# Nanobody replacements against a Diphyllobothriidae thioredoxin

The target is thioredoxin from Diphyllobothriidae: MVVLKIASSEEFKEKIATGPSIVDFYATWCGPCKMLAPKLEKLAEDTKNVVFLKVDVDECEDLAQTYEVTAMPTIIGFKDGTYVNRVVGANEDQIKELLKKLTE

The starting nanobody, numbered sequentially along its chain, is: QVKLEESGGGLVQAGRSLRLSCAASEHLFRRAALGWFRQAPGKERESVAVIQASRSITSYADSVKGRFTISRDNAKKTLYLQMNSLKPEDTAVYYCAAYDKETGEWDSWGQGTQVTVSS

Predicted starting complex, target first:
């Protein structure tokens, strides 16, 4: 599987509605976001039954506002449309812990 | 001409603080993001801190997290970098820059201001 780029709030709500998902809030100006991106693609390839999404905070400002994203990157986990937890910063170990929580 | 102009650099003892300022033209201040970069002697220029124009979302290099704070004053069209707990490793020329989202590049740069941190 690959990390899917979200283009609208409508698409976002659809993609997180069922099962576990993990969302990378990123920006093209964000160096740590660029370094994290290939690691998330690898995790998506290696992880079954979790939807991996990414949201550009400059393109989807309403989503960044709704989820109170204040620092980059911010990684948020959902289960059946419900917020579970978040990781602020490009911390791969904490992201893996979030993935474990989502698949429990 | 469209300009970015840094000020506030200087010589400071380790453990002390400095505040850098960057005056920006209206055009550049409205860019998607503004940022501070630095280049130490013999090293490549690196990103230090970036702030988004619309919602002030920030990104910091790991080496400065918790010590440096980026902020902006929209009325004065000025970008700031508060540098606390300075270390000799922070010695560098600091540059203000503006990001062009259409090209995906940091394409507008100031002349730089020297920060030297002594032991």
């Amino acid at each position: 599987m690959v990390v899917l780029k979200i283009a609208s709030s409508e698409e976002f709500k659809e993609k997180i509605a069922t099962g576990p998902s993990i969302v990378d809030f990123y920006a093209t100006w964000c160096g740590p976001c660029k370094m994290l991106a290939p690691k998330l693609e690898k995790l998506a390839e290696d992880t079954k039954n979790v939807v991996f999404l990414k949201v550009d905070v400059d393109e989807c400002e309403d989503l960044a506002q709704t989820y109170e994203v204040t620092a980059m990157p911010t990684i948020i986990g959902f289960k059946d449309g419900t917020y579970v937890n978040r990781v602020v910063g490009a911390n791969e170990d904490q992201i893996k812990e979030l993935l474990k929580k989502l698949t429990e | 001409q469209v300009k970015l102009e840094e000020s506030g650099g200087g010589l400071v003892q380790a453990g002390r603080s400095l505040r850098l300022s960057c005056a920006a033209s209206e055009h550049l201040f409205r860019r998607a993001a503004l940022g501070w970069f630095r280049q130490a002697p013999g090293k490549e220029r690196e990103s230090v801190a970036v702030i988004q124009a619309s919602r002030s979302i920030t990104s910091y290099a790991d080496s400065v997290k918790g010590r440096f704070t980026i902020s902006r004053d929209n009325a004065k069209k000025t970008l700031y970098l508060q540098m606390n707990s300075l270390k000799p490793e922070d010695t560098a020329v600091y540059y203000c820059a503006a990001y062009d989202k259409e090209t995906g590049e940091w394409d507008s740069w100031g002349q730089g201001t020297q920060v030297t941190v002594s032991s």

All structures and binding outcomes here come from prediction, and none has been measured.

## Leucine in place of Val50, serine in place of Thr58, histidine in place of Lys101

Problem: In the binder's CDR2, Val50 rests against target Trp29, and Thr58 makes backbone hydrogen bonds with target Thr70 and Met72. In CDR3, Lys101 forms salt bridges with target Asp56 and Glu59. Is this mutant predicted to be a better, worse or equivalent binder?

Solution: Much worse, so the starting design remains the running best. Leu50 reaches target Trp29 and Cys30, and Ser58 keeps the backbone bonds, but His101 finds no steady partner. Losing a positive charge beside acidic residues is a plausible cause, though it is not isolated.

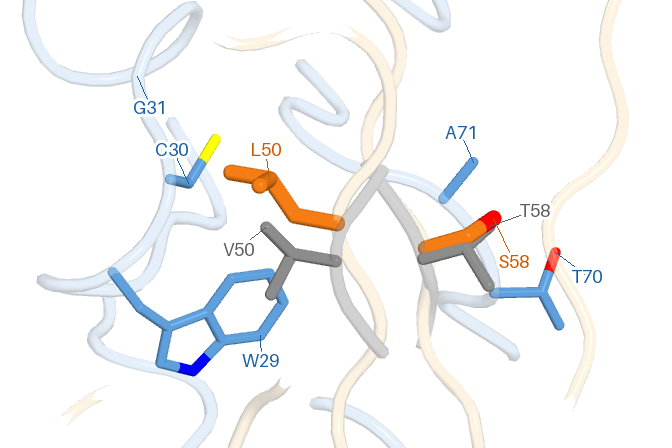
Serine in place of Thr58 and leucine in place of Val50 near target Trp29, Cys30 and Thr70, with old side chains gray, new ones orange and target residues blue. Only one of the repeated predictions is pictured each time, with dashes for its possible hydrogen bonds; the text follows the consensus of the predictions, so the two can differ.

## Isoleucine in place of Val50, valine in place of Ile57, glycine in place of Ser59

Problem: Binder Val50 touches target Trp29, and binder Ser59 touches target Cys30. Binder Ile57, also in CDR2, nestles among the target's Trp29, Val57 and Val69 through Met72. Is predicted binding up, down or flat?

Solution: Sharply down. The mutant has no reliable placement on the target, so its contacts cannot be read. Shortening Ile57 may leave a largely hydrophobic patch underfilled.

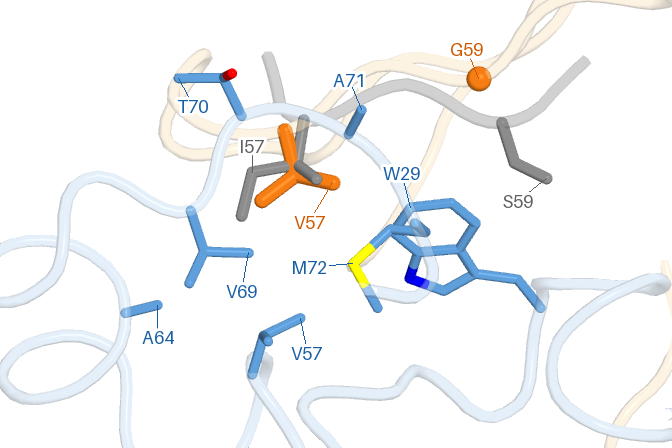
Valine in place of Ile57 and glycine in place of Ser59, with target Trp29, Val57 and Met72.

## Leucine in place of Ile57, serine in place of Tyr99

Problem: Binder Ile57 fills that patch. Binder Tyr99, in CDR3, lies against target Thr28 and Trp29 and hydrogen-bonds to Thr28. Do these replacements improve predicted complementarity?

Solution: No, predicted binding worsens greatly. Leu57 lacks isoleucine's contacts with target Trp29 and Ala71, Ser99 only grazes Trp29, and binder Lys101 loses its bridge to target Asp56. Stripping cover from the large Trp29 ring probably hurts.

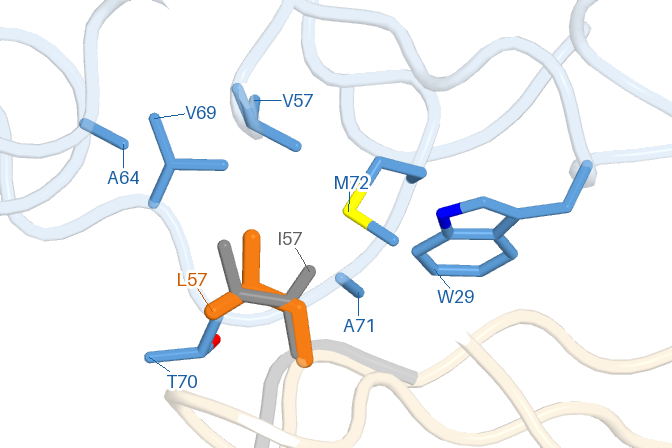
Leucine in place of Ile57, with target Trp29, Val57, Val69 and Met72.

## Valine in place of Ser56, lysine in place of Ile57, threonine in place of Tyr99

Problem: Binder Ser56 brushes target Thr70, while binder Ile57 and Tyr99 both touch target Trp29. Is predicted binding weaker or stronger?

Solution: Far weaker, with no dependable model of the complex. A charge in the hydrophobic patch and the loss of the ring at position 99 are both likely liabilities.

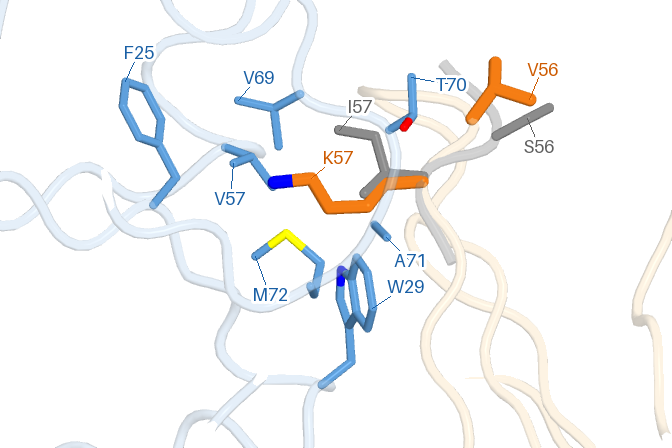
Lysine in place of Ile57 and valine in place of Ser56, overlaid on the earlier design's pose near target Trp29, Thr70 and Met72.

## Phenylalanine in place of Gln52, valine in place of Ile57, leucine in place of Thr58

Problem: Binder Gln52, in CDR2, leans on target Trp29 and hydrogen-bonds to target Asp58. Binder Ile57 and Thr58 hold the target stretch around Thr70. Should we expect a better, worse or equivalent binder?

Solution: A much worse one, whose modelled position is uncertain. Phenylalanine cannot supply glutamine's hydrogen bond. Ile57 may matter too, since every mutant altering it fares badly, though always with other replacements.

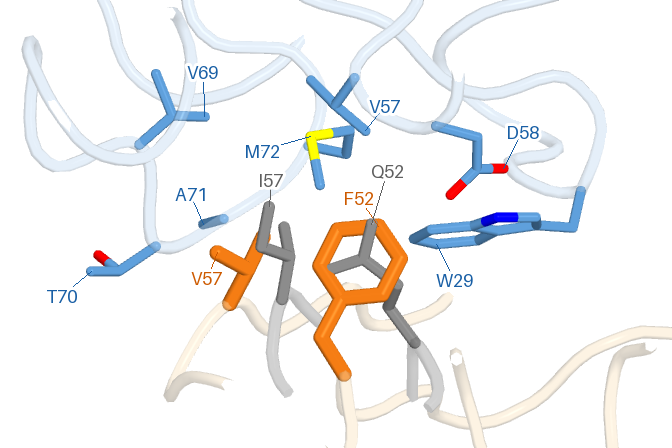
Valine in place of Ile57 and phenylalanine in place of Gln52, with target Trp29, Val57 and Asp58.

## Tryptophan in place of Val50, histidine in place of Arg55, methionine in place of Tyr99

Problem: Binder Val50 and Tyr99 both meet target Trp29, and binder Arg55, in CDR2, lies against Gln65 on a target helix. Does predicted binding go up, go down or stay flat?

Solution: It goes far down, and no trustworthy pose emerges. A bulky tryptophan may crowd target Trp29, while methionine offers it no flat face.

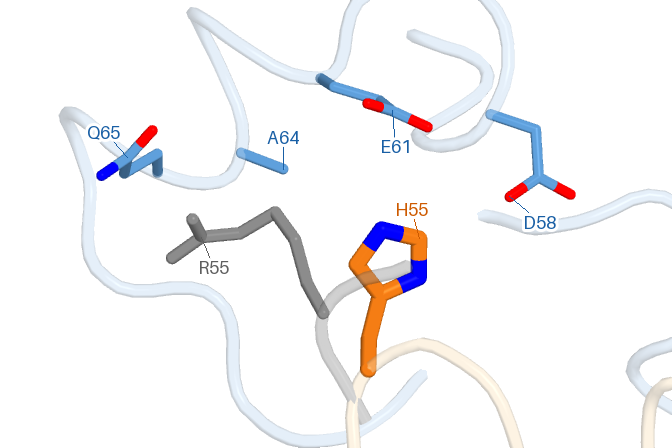
Histidine in place of Arg55, with target Glu61, Ala64 and Gln65.

## Lysine in place of Arg55, isoleucine in place of Thr58, phenylalanine in place of Tyr99

Problem: Binder Arg55 touches target Gln65, binder Thr58 bonds to the target backbone, and binder Tyr99 bonds to target Thr28. Does the modelled fit improve?

Solution: No, predicted binding falls steeply. Phe99 keeps the ring contacts without the hydrogen bonds, Lys55 has no lasting contact, and binder Ser54 lets go of target Glu61. Ile58 merely skims target Thr70 and Ala71, and the missing backbone bonds suggest that CDR2 has loosened.

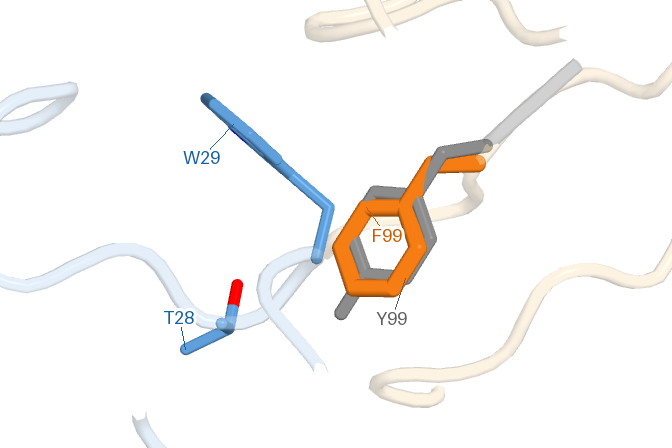
Phenylalanine in place of Tyr99, with target Thr28 and Trp29.

## Lysine in place of Ser54, leucine in place of Arg55

Problem: Binder Ser54, in CDR2, hydrogen-bonds to target Glu61, and binder Arg55 touches target Gln65. Is this mutant predicted to bind more weakly or more strongly?

Solution: More strongly, and it becomes the running best. Lys54 lies along target Glu61 and forms a salt bridge with it, while Leu55 covers both Glu61 and Gln65. Charge pairing and broader packing probably suit this helix, though their shares cannot be separated.

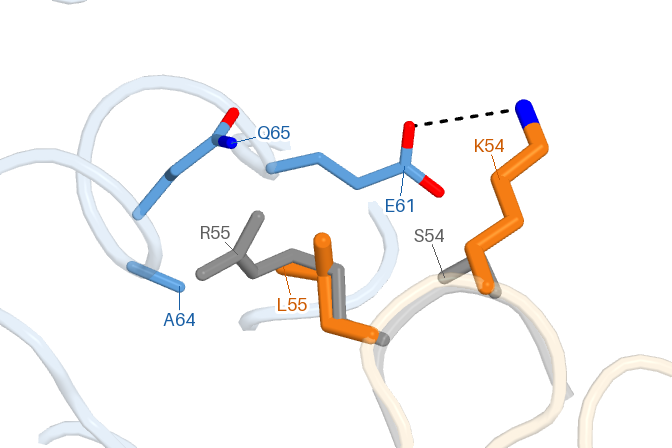
Leucine in place of Arg55 and lysine in place of Ser54, with target Glu61, Ala64 and Gln65.

## Arginine in place of Glu102

Problem: Binder Glu102, in CDR3, has no steady contact with the target. Is the predicted binder better, worse or equivalent?

Solution: About equivalent, so the running best stands. Arg102 also stays clear of the target, which likely explains why reversing the charge matters little.

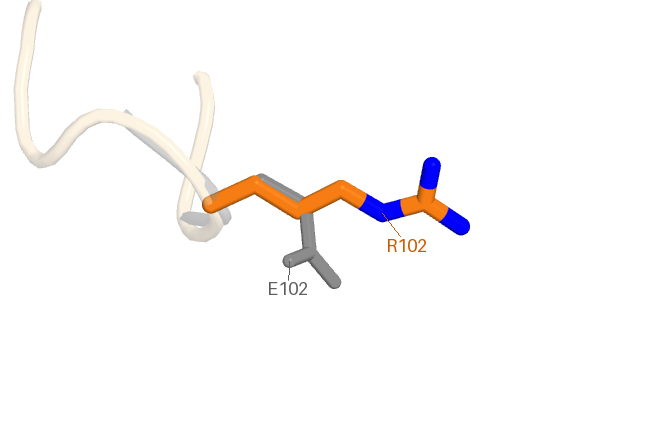
Arginine in place of Glu102, with no target residue near enough to draw.

## Valine in place of Ala32

Problem: Binder Ala32, in CDR1, only just reaches target Asp58. Up, down or flat for predicted binding?

Solution: Up, and this mutant is the new running best. Val32 settles against target Asp58, so its slightly larger side chain probably closes a small gap.

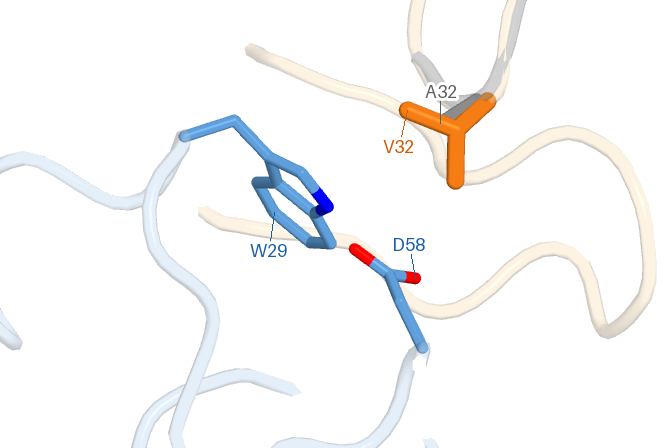
Valine in place of Ala32, with target Trp29 and Asp58.

## Lysine in place of Gln52, phenylalanine in place of Tyr99

Problem: Binder Gln52 and Tyr99 both touch target Trp29, and they hydrogen-bond to target Asp58 and Thr28 respectively. Is complementarity predicted to improve?

Solution: No, predicted binding worsens and the running best is kept. Lys52 retains target Trp29, reaches Val57, and forms salt bridges with Asp58 and Glu61. Phe99 keeps its packing but loses the hydrogen bonds. The contacts alone do not show which replacement is responsible.

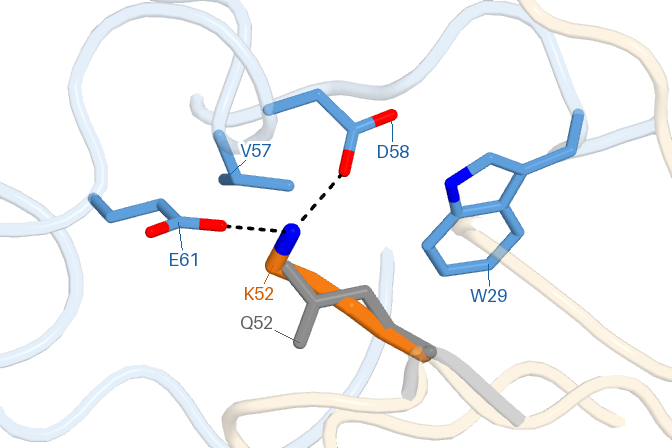
Lysine in place of Gln52, with target Trp29, Val57, Asp58 and Glu61.

## Lysine in place of Gln52

Problem: Binder Gln52, which touches target Trp29 and bonds to target Asp58, now changes alone. Weaker or stronger, by prediction?

Solution: Weaker. The same salt bridges form, so the lysine could by itself account for the previous decline. Burying a charge costs favorable contact with water, and these bridges may not repay that cost.

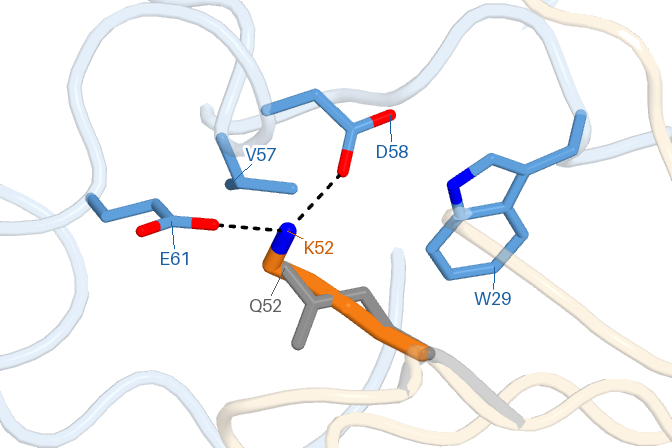
Lysine in place of Gln52, beside target Trp29, Asp58 and Glu61.

## Glycine in place of Ser56, phenylalanine in place of Tyr99, glutamate in place of Gly104

Problem: Binder Ser56 grazes target Thr70, binder Tyr99 meets target Thr28 and Trp29, and binder Gly104, in CDR3, makes no steady contact. Is the prediction for a better, worse or equivalent binder?

Solution: Better, and all three replacements enter the running best. Gly56 still grazes target Thr70, Phe99 keeps the ring contacts, and Glu104 now rests on target Thr28. That added packing may help, but no replacement is isolated. The tyrosine hydroxyl appears dispensable here.

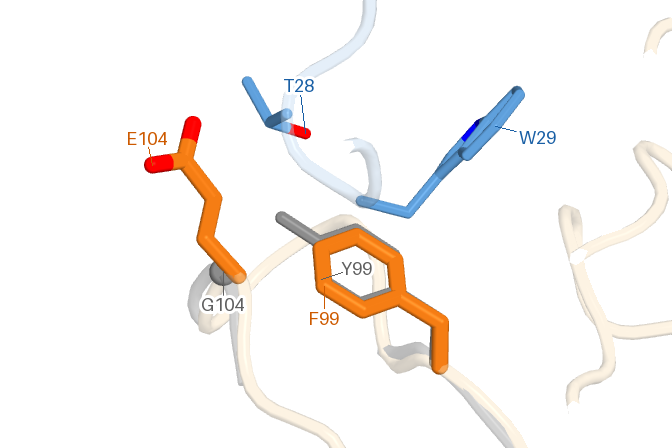
Phenylalanine in place of Tyr99 and glutamate in place of Gly104, with target Thr28 and Trp29.

## Lysine in place of Gln52, phenylalanine in place of Trp106

Problem: Binder Gln52 bonds to target Asp58, and both it and binder Trp106, in CDR3, touch target Trp29. Is predicted binding up, down or flat?

Solution: Roughly flat, so neither replacement is kept. Lys52 forms its salt bridges, Phe106 stays on target Trp29, and binder Ser59 gains contact with target Trp29 and Cys30. The smaller ring might offset the lysine's cost, but the running best has also changed since lysine was tried alone.

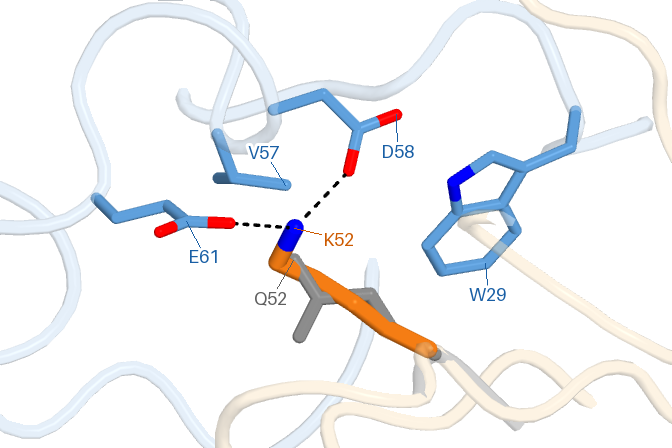
Lysine in place of Gln52, among target Trp29, Val57, Asp58 and Glu61.

## Methionine in place of Leu34

Problem: Binder Leu34, in CDR1, has no lasting contact with the target. Does this replacement improve the modelled fit?

Solution: No, predicted binding is essentially unchanged and leucine stays. Met34 makes no steady contact either, so the interface probably feels little of this hydrophobic swap.

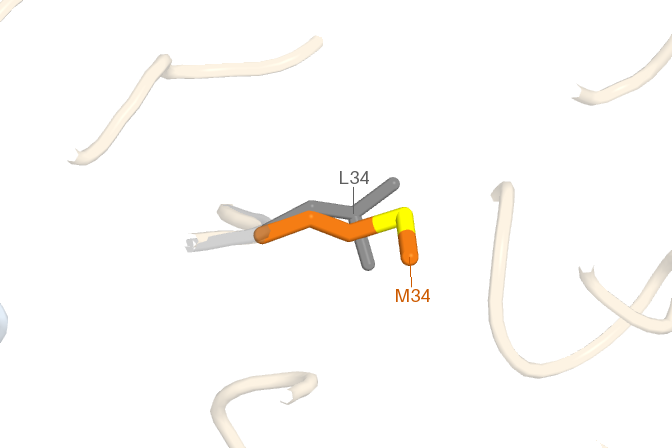
Methionine in place of Leu34, with no target residue within drawing range.

## Serine in place of Arg30, lysine in place of Gln52, phenylalanine in place of Trp106

Problem: Binder Arg30, in CDR1, has no steady partner, while binder Gln52 and Trp106 flank target Trp29. Is predicted binding weaker or stronger?

Solution: Neither, and the running best holds. Ser30 stays off the target, Lys52 and Phe106 behave as before, and binder Lys101 gains contact with target Asp58. Position 30 seems to matter little.

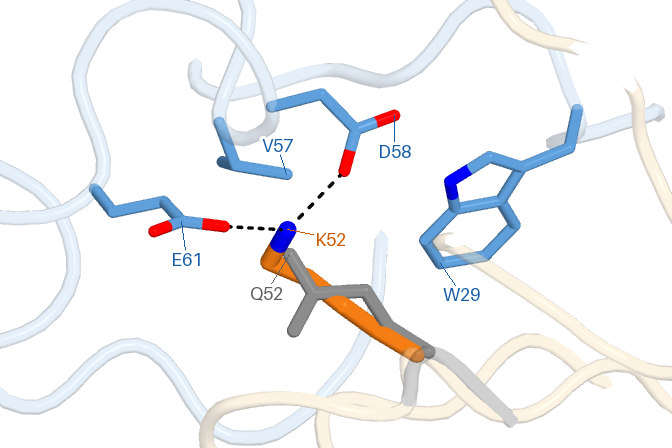
Lysine in place of Gln52, near target Trp29, Val57, Asp58 and Glu61.

## Tyrosine in place of Val32, isoleucine in place of Leu55, histidine in place of Glu104

Problem: Binder Val32 touches target Asp58, binder Leu55 covers target Glu61 and Gln65, and binder Glu104 touches target Thr28. Better, worse or equivalent in predicted binding?

Solution: Much worse, so none is kept. Tyr32 reaches target Trp29 and bonds to Asp58, and His104 bonds to target Thr28. However, Ile55 hardly reaches target Gln65, and binder Lys101 loses its bonds to target Thr28 and Asp56. The new shapes may gain contacts by displacing more useful ones.

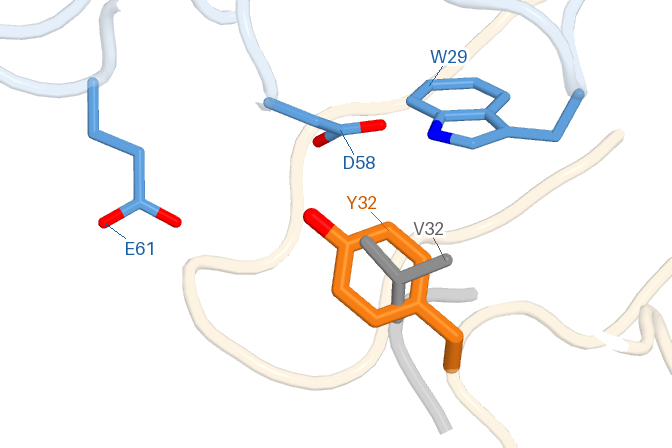
Tyrosine in place of Val32, with target Trp29, Asp58 and Glu61.

## What this target wants from a binder

The best design overall carries the new residues Val32, Lys54, Leu55, Gly56, Phe99 and Glu104. It is predicted to bind far better than the start, with a confidently modelled interface.

Its sequence is: QVKLEESGGGLVQAGRSLRLSCAASEHLFRRVALGWFRQAPGKERESVAVIQAKLGITSYADSVKGRFTISRDNAKKTLYLQMNSLKPEDTAVYYCAAFDKETEEWDSWGQGTQVTVSS

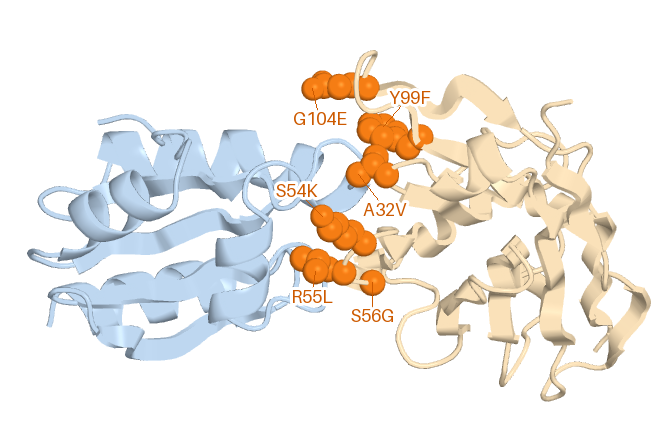
The final complex, with the target pale blue, the binder pale orange and side chains that differ from the start as orange spheres.

The predictions favor surrounding target Trp29 with small hydrophobic side chains at binder positions 33 and 50, glutamine at 52, and aromatic rings at 99 and 106. They favor keeping binder Ile57 against target Val57 and Val69 through Met72, with binder Thr58 bonded to the neighboring backbone.

On the target's acidic side, they favor binder Lys54 paired with Glu61, binder Leu55 across Glu61 and Gln65, binder Val32 against Asp58, and binder Lys101 paired with Asp56. Binder Glu104 adds contact with target Thr28.

The predictions argue against altering binder Ile57, removing the ring at 99, or losing the backbone bonds at 58 or the salt bridging at 101, although this evidence comes from combined replacements. Lysine at 52 brings no predicted gain despite its extra salt bridges, and the replacements at 30, 34 and 102, which lack steady target contact, appear to change little.